Interviewer: An exposed methionine sits one helical turn from a tryptophan on our target, a ClbS/DfsB family four-helix bundle protein from Anaerolinea.

The target sequence is: MPATCDELLSELRSARAELLEVLESIPEAERETPGACGAWTVKDVLVHLNHWEGEMVTLLYTLKRGAPITSILLDPKLDVDACNARWVEMAKDRPWERVWSDFLGVHTQLLRRTAEFRDDQLFQPGLHPRLGKTPLWRLIAVCAFEHEREHAAGLRAWKGSLKNVQSG

The starting minibinder is: MIISNEELLKKGDEAVEEVEDFDDDDLWVEGFELFRLLQYVRWFLRLKPDPEDFTPEEREEFDGFRKKAFTLIEELKEALRRRR

A model of the two together, with the target as the first chain:
Amino acid sequence: MPATCDELLSELRSARAELLEVLESIPEAERETPGACGAWTVKDVLVHLNHWEGEMVTLLYTLKRGAPITSILLDPKLDVDACNARWVEMAKDRPWERVWSDFLGVHTQLLRRTAEFRDDQLFQPGLHPRLGKTPLWRLIAVCAFEHEREHAAGLRAWKGSLKNVQSG
Amino acid sequence: MIISNEELLKKGDEAVEEVEDFDDDDLWVEGFELFRLLQYVRWFLRLKPDPEDFTPEEREEFDGFRKKAFTLIEELKEALRRRR
């Protein structure tokens, strides 16, 4: 469990490296094959990650600057399942190359925006009234490195099942 | 807001594309936020063939995304002007 900004950044980098290793091992022909995550394709998983991490980046950016909070992450009416379904459907026509570019860019910004905060701002509750008792690092973990590790594990298992089916 | 949905989406798409030509971290963040907001606006416009079918909650949400997008378009256009 991270306790400093540097450890938090290390978790973000480690999770992304693991996920990239899996993604880069998946053949181009399988990028839009349903079944990678439930009914979702690999591309759908990236869209899903990009939107959650994009919302996290927006939140970090606005919090640091004292700007009005625009991210849906702190919306009391947030409906996670509705967001997931909307985002995947909304991006059906976005080419892989653009989704991939978003994926790389959002990670870069997540690292940079996280690094702008002091340890106490990340790890102590009370940074902002709309966060309540939730320390900021917990949102980062849930939206990013815990989330990415979960999908990396799922994609690795799915990729393995593809080889078993083809060989059978 | 007096801007049409069509004009909002057009101005929004132009802003997002212009940002992609810059190598600027803050512009990237704002551009990606705008892109996501525009996708929400498009989603609502595709879902409801009759605007009178919006529930009060759906209408509030749609109007909120439109307003956020419009504000960000104006802020982004100003930021781009200053960087020229």

How do they meet?

Designer: Mostly through the binder's second helix. One end covers that methionine, the target's M90, the middle crosses target G54 and T58, and the acidic end faces target R65, R112 and R113. All structures and outcomes here are computed rather than measured, so real binding may differ.

Interviewer: What happens with W43Y in the binder's second helix?

Designer: Computed binding goes down. Tyrosine lies against the target's R86 and M90, as tryptophan does, but its smaller ring probably covers them less well. Binder Y40 also loses touch with R86, and binder K68 loses its hydrogen bond to the backbone of target T70.

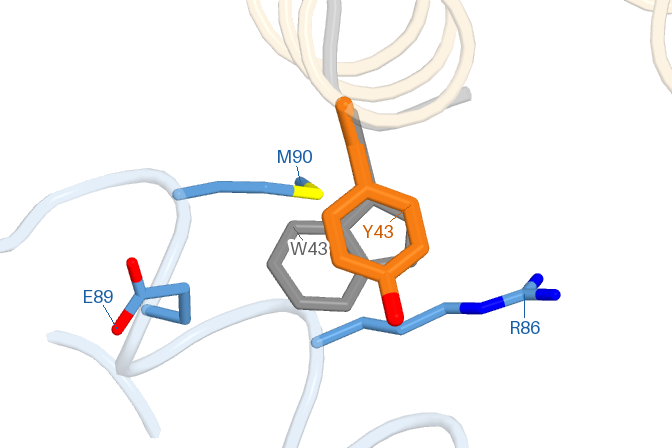
W43Y is shown near target R86, E89 and M90, with the old side chain gray, the new one orange and target residues blue. Throughout, dashed lines are the polar contacts of just the one model drawn; the text goes by what most predictions agree on, which may be fewer bonds.

Interviewer: And F32I+F44M, in the same helix?

Designer: Computed binding drops sharply, and the binder can no longer be placed reliably. F32 ordinarily rests against target N50, G54 and D102, while F44 only grazes R86. Glycine leaves room for a flat ring that branched isoleucine may fill poorly, but this candidate cannot separate the two substitutions.

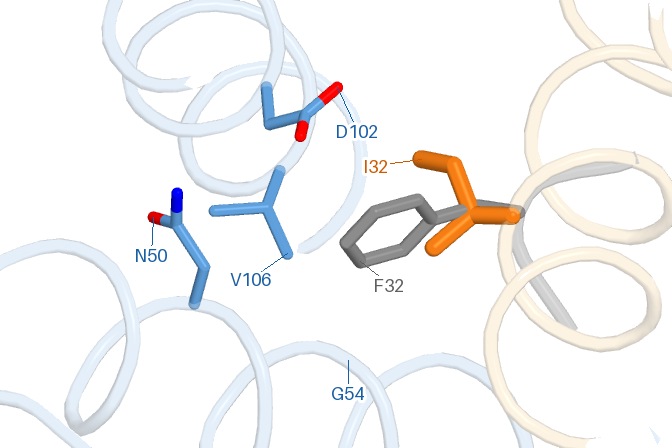
F32I, laid onto the earlier design's pose, is shown with target N50, G54, D102 and V106.

Interviewer: What does R46Q do?

Designer: It raises computed binding, and this candidate becomes the working design. The arginine only brushes target E89 and M90, and glutamine has no lasting contact. Elsewhere, binder K68 settles against T70 while Y40 leaves R86. These small shifts don't clearly explain the gain.

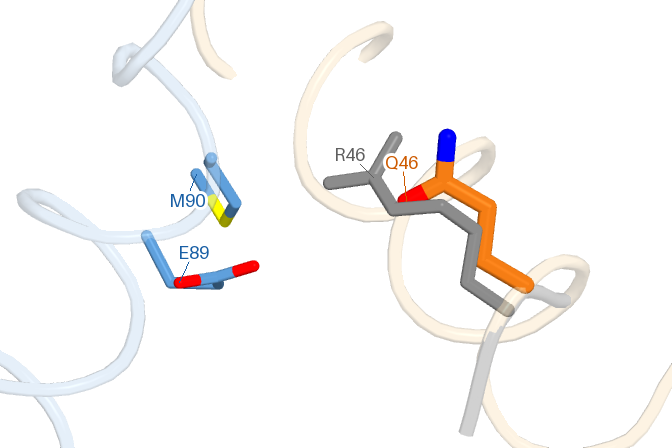
R46Q is shown with target E89 and M90.

Interviewer: How does D26I+W43E compare with that?

Designer: Computed binding goes down a long way. Near the start of the second helix, D26 touches target Y61 and forms a salt bridge with R113, whereas isoleucine is uncharged and hardly reaches Y61 or R65. Glutamate at 43 gains a salt bridge with R86 but gives up M90. Either loss could matter, and the new charge pair doesn't rescue the candidate.

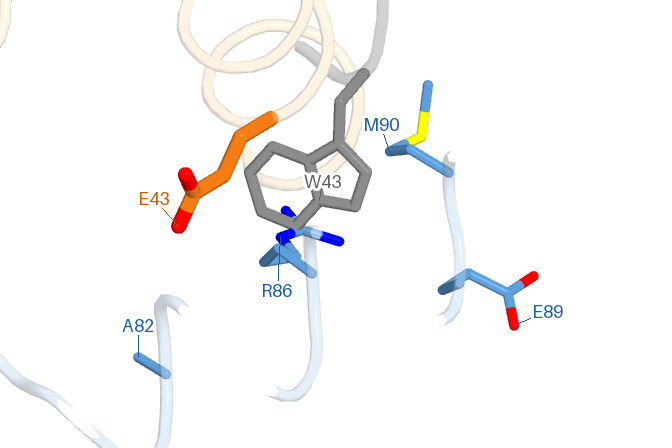
W43E is shown with target A82, R86, E89 and M90.

Interviewer: What about F32Y+Q39S?

Designer: That pair lowers computed binding. The ring at 32 trades target N50 and G54 for V106, keeping D102. Q39 lies against M90 and hydrogen-bonds to its backbone and to H51, while short serine scarcely reaches M90. Binder E33 also moves its hydrogen bond from T70 to T58. The blame could lie with either substitution.

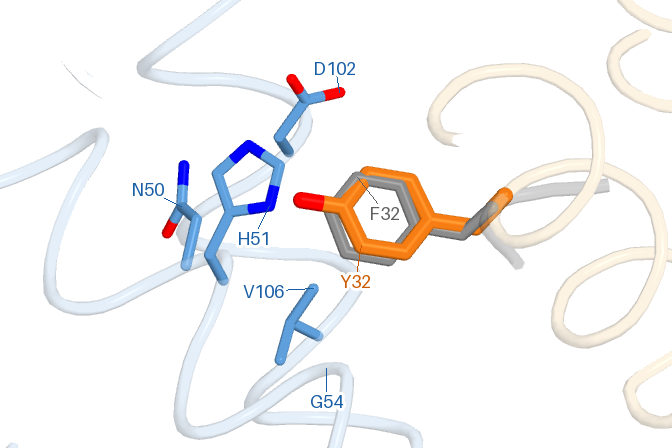
F32Y is shown with target N50, H51, G54, D102 and V106.

Interviewer: And F35Y, midway along that helix?

Designer: Computed binding goes up, so Y35 joins Q46 in the working design. Both rings lie against R94 in a target loop. A hydroxyl may suit those polar surroundings, but no new hydrogen bond appears, so that is only an inference.

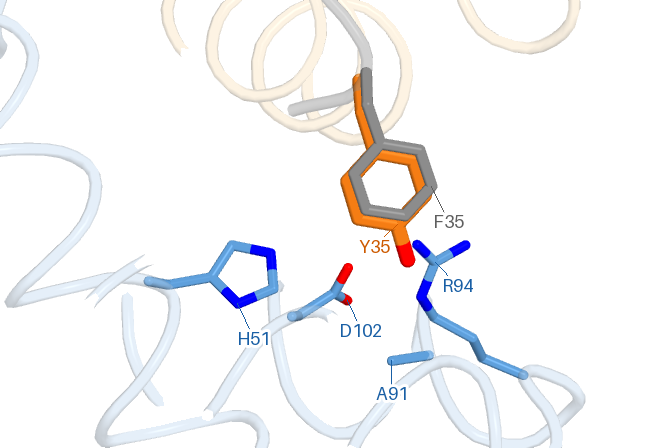
F35Y is shown with target H51, A91, R94 and D102.

Interviewer: Where does E33N+R36K lead?

Designer: To a large fall in computed binding. Binder R36 lies along target H51, G54 and E55, forming a salt bridge with E55 and hydrogen bonds to T58 and the G54 backbone. Lysine keeps the salt bridge and the H51 contact but loses the rest, plausibly because it lacks arginine's broad, flat set of hydrogen-bond donors. Asparagine at 33 bonds to T58 instead of T70, and binder K68 also lets go of T70, so both substitutions may contribute.

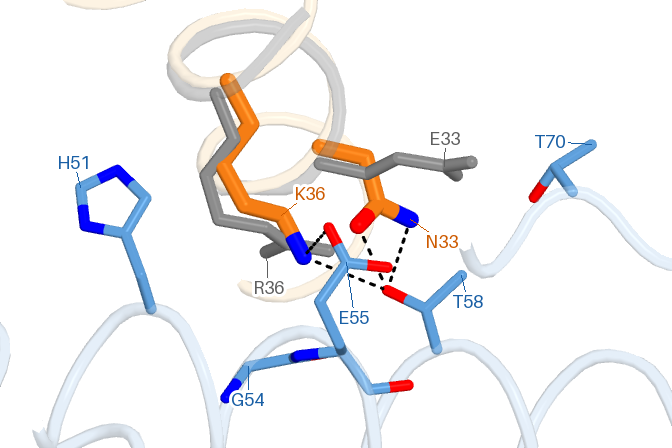
E33N+R36K is shown with target H51, G54, E55, T58 and T70.

Interviewer: How does F32Y+E60D fare?

Designer: Computed binding goes down. Tyrosine keeps target G54 and D102 but loses N50, and binder Y40 no longer leans on W87. In the third helix, E60 only skims target K77, and aspartate makes no persistent contact. Both F32Y candidates lose N50 and do worse, which suggests the hydroxyl fits poorly, though neither tests it alone.

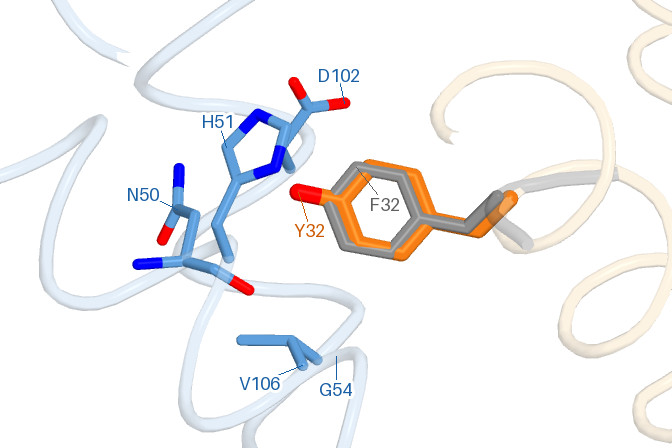
F32Y is shown with target N50, H51, G54, D102 and V106.

Interviewer: What about E33D by itself?

Designer: It reduces computed binding. Aspartate keeps the charge but is one carbon shorter, and it hydrogen-bonds to target T58 instead of T70, as asparagine does. Binder K68 loses its bond to the T70 backbone, while R36 and Y40 pack less fully. Glutamate's reach to that loop seems to matter.

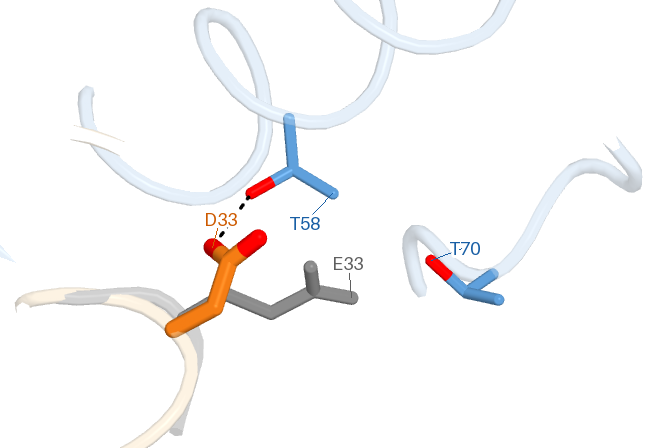
E33D is shown with target T58 and T70.

Interviewer: What is the result of Q39F?

Designer: Down goes computed binding. Glutamine in the working design rests on target M90, and phenylalanine touches H51, W87 and A91 as well. Touching more residues need not mean fitting better, and a rigid ring may crowd this spot.

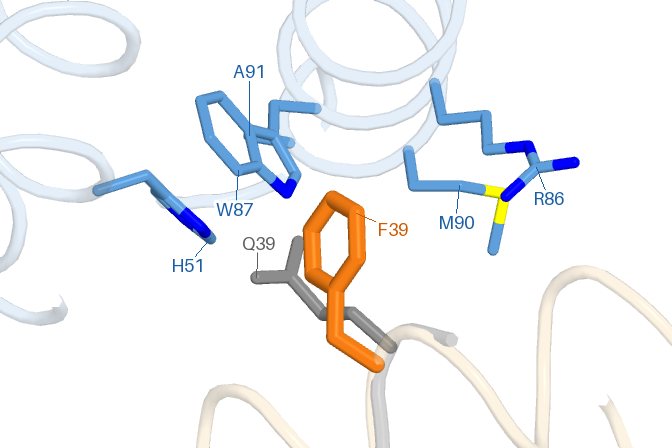
Q39F is shown with target H51, R86, W87, M90 and A91.

Interviewer: And D26N+Y35F?

Designer: Computed binding stays about level, and the working design is unchanged. Asparagine remains against target Y61 and replaces the R113 salt bridge with hydrogen bonds to R65 and R113. Phenylalanine still lies against R94. A neutral polar residue thus seems tolerable at 26, though its effect could be offsetting the reversal of F35Y.

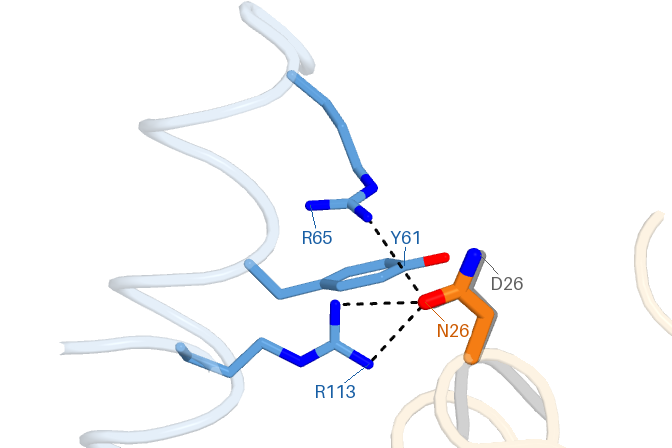
D26N is shown with target Y61, R65 and R113.

Interviewer: What comes of I2N+Q39I?

Designer: Computed binding rises, and both substitutions enter the working design. Position 2, in the binder's opening loop, has no regular target contact either way. At 39, isoleucine takes over the contact with M90, and a compact hydrocarbon is a natural partner for methionine. That is a plausible explanation, but I2N could also contribute through the binder's own structure.

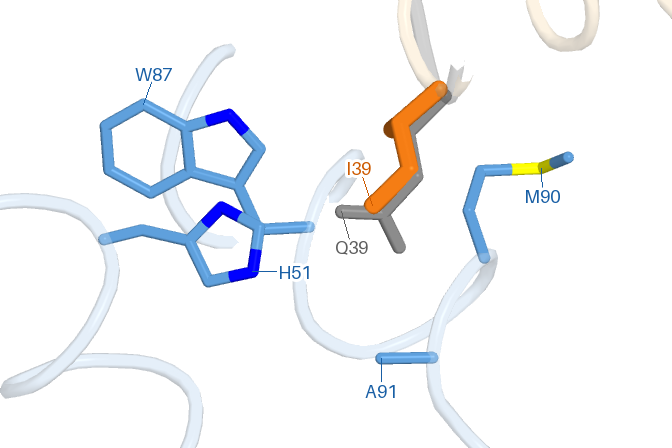
Q39I is shown with target H51, W87, M90 and A91.

Interviewer: What does D25P do at the start of the second helix?

Designer: Computed binding falls steeply, leaving no dependable placement for the binder. D25 sits against target Q109 and R112, with a hydrogen bond to the first, a salt bridge to the second and a backbone hydrogen bond involving R113. Proline removes the carboxylate and constrains the backbone, and either change could unseat this end.

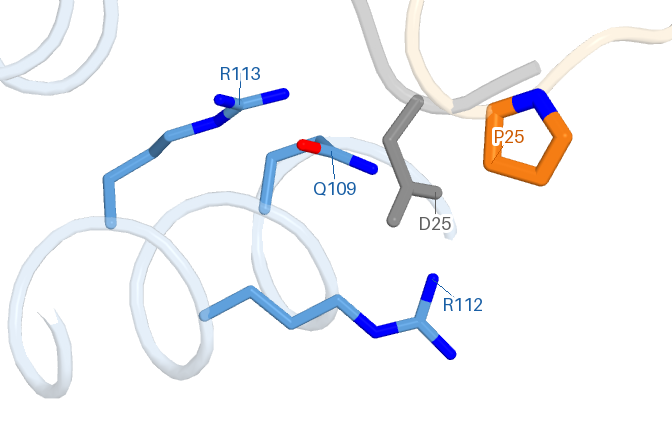
D25P, laid onto the earlier design's pose, is shown with target Q109, R112 and R113.

Interviewer: And L47K, at that helix's other end?

Designer: Computed binding hardly moves, so L47 stays. Leucine has no sustained target contact, while lysine forms a salt bridge with E89. At the edge of an interface, where water competes for both charges, such a pair may add little.

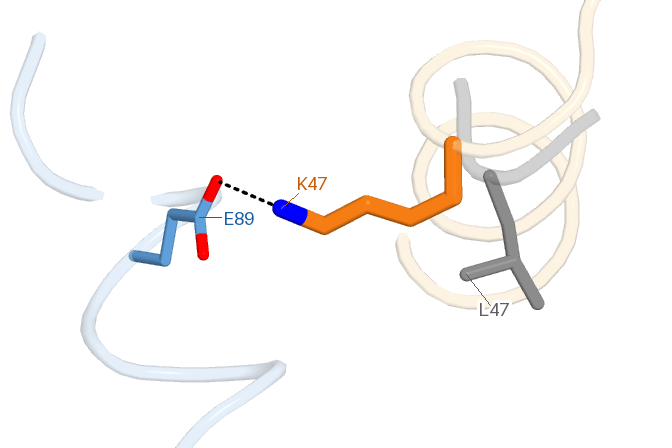
L47K is shown with target E89.

Interviewer: How does I39S turn out?

Designer: Computed binding goes down heavily. Serine still touches target M90, but offers much less nonpolar surface, and F65 in the binder's third helix loses target I72. With position 2 held constant, this supports a real role for isoleucine at 39 in the predictions.

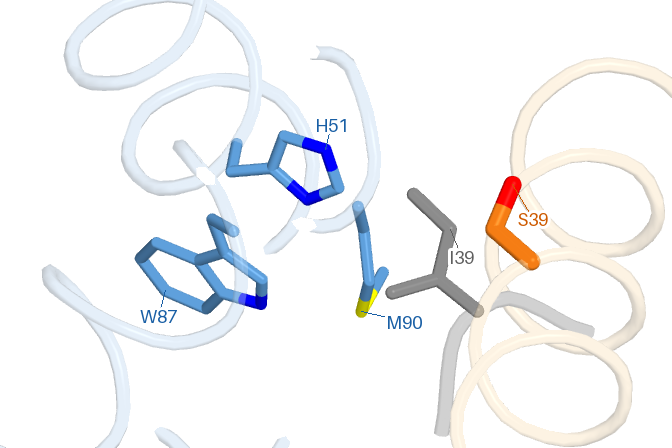
I39S is shown with target H51, W87 and M90.

Interviewer: And I39Y?

Designer: This also brings a large drop in computed binding. Tyrosine keeps target M90 and adds A91. Taken with phenylalanine and serine, it suggests that the spot suits a medium-sized aliphatic side chain better than a ring or a very short polar one.

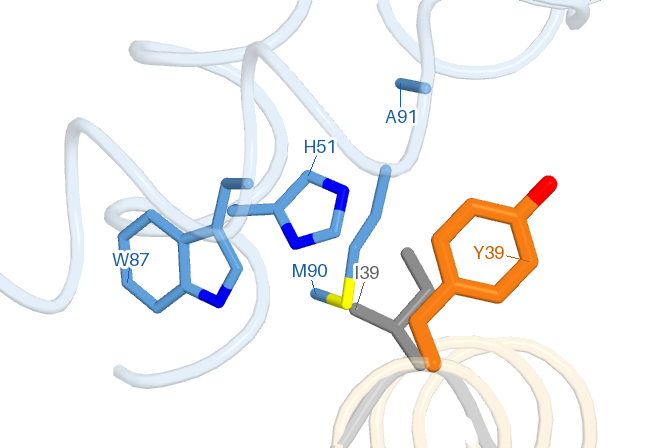
I39Y is shown with target H51, W87, M90 and A91.

Interviewer: What happens with W43K?

Designer: Computed binding declines. Lysine lies along target R86, E89 and M90, as tryptophan now does, and adds a salt bridge with E89, while binder F65 loses I72. Tyrosine, glutamate and lysine all offer less surface than tryptophan, so broad coverage appears more useful here than charge pairing.

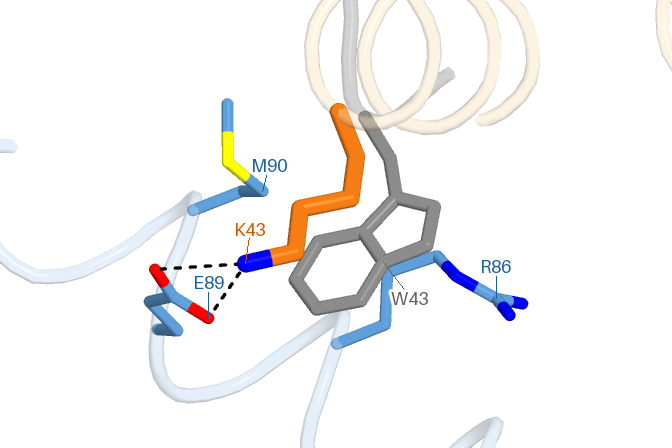
W43K is shown with target R86, E89 and M90.

Interviewer: And D25Q?

Designer: It takes computed binding down. Glutamine keeps the hydrogen bond to target Q109, the contact with R112 and the backbone bond involving R113. It loses the R112 salt bridge and the close fit against Q109. Since proline also lacks the charge, a short acidic side chain seems best suited here.

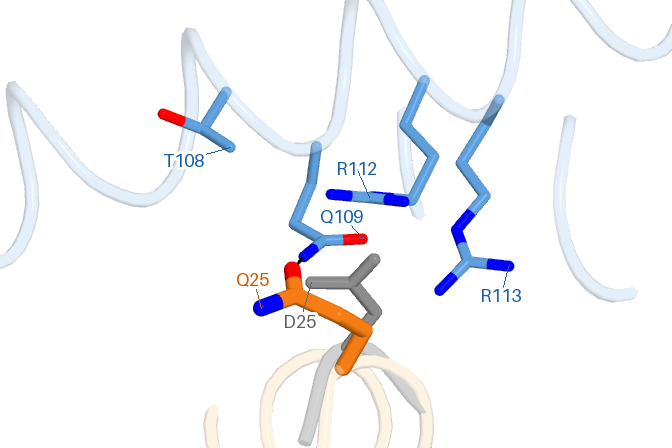
D25Q is shown with target T108, Q109, R112 and R113.

Interviewer: Which design comes out best overall?

Designer: The one carrying I2N+F35Y+Q39I+R46Q. Its computed binding is far above the starting design's, and its interface is predicted with confidence.

Its sequence is: MNISNEELLKKGDEAVEEVEDFDDDDLWVEGFELYRLLIYVRWFLQLKPDPEDFTPEEREEFDGFRKKAFTLIEELKEALRRRR

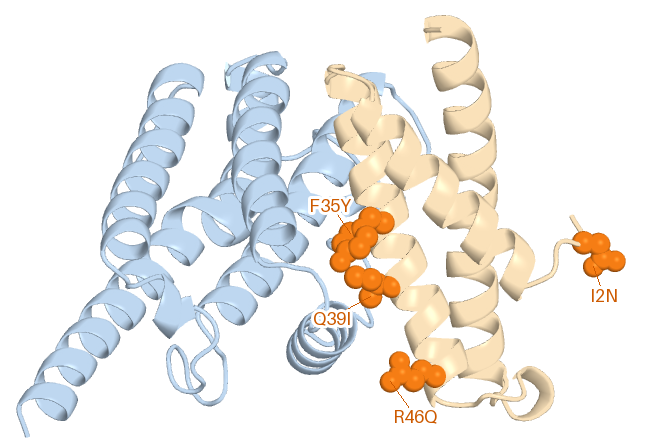
The final complex is shown with the target pale blue, the binder pale orange and side chains that differ from the start as orange spheres.

Interviewer: What does this target want from a binder?

Designer: The predictions favor a helix with nonpolar cover at one end, long polar side chains in the middle and acids at the other end. Around target M90, that means compact isoleucine at binder position 39 and broad tryptophan at 43, with tyrosine at 35 against R94. In the middle, they favor E33 reaching target T70, and probably F32 and R36 over G54, though those two change only alongside other substitutions. At the acidic end, D25 pairs with target R112, while 26 seems to accept aspartate or asparagine. Binder W28, V29 and Y40 also line the interface but are never varied.

The predictions argue against rings or serine at 39, smaller side chains at 43, shortening 33, and proline or loss of charge at 25. An extra salt bridge at the rim brings no computed gain, and it is a poor trade for a side chain that already fits.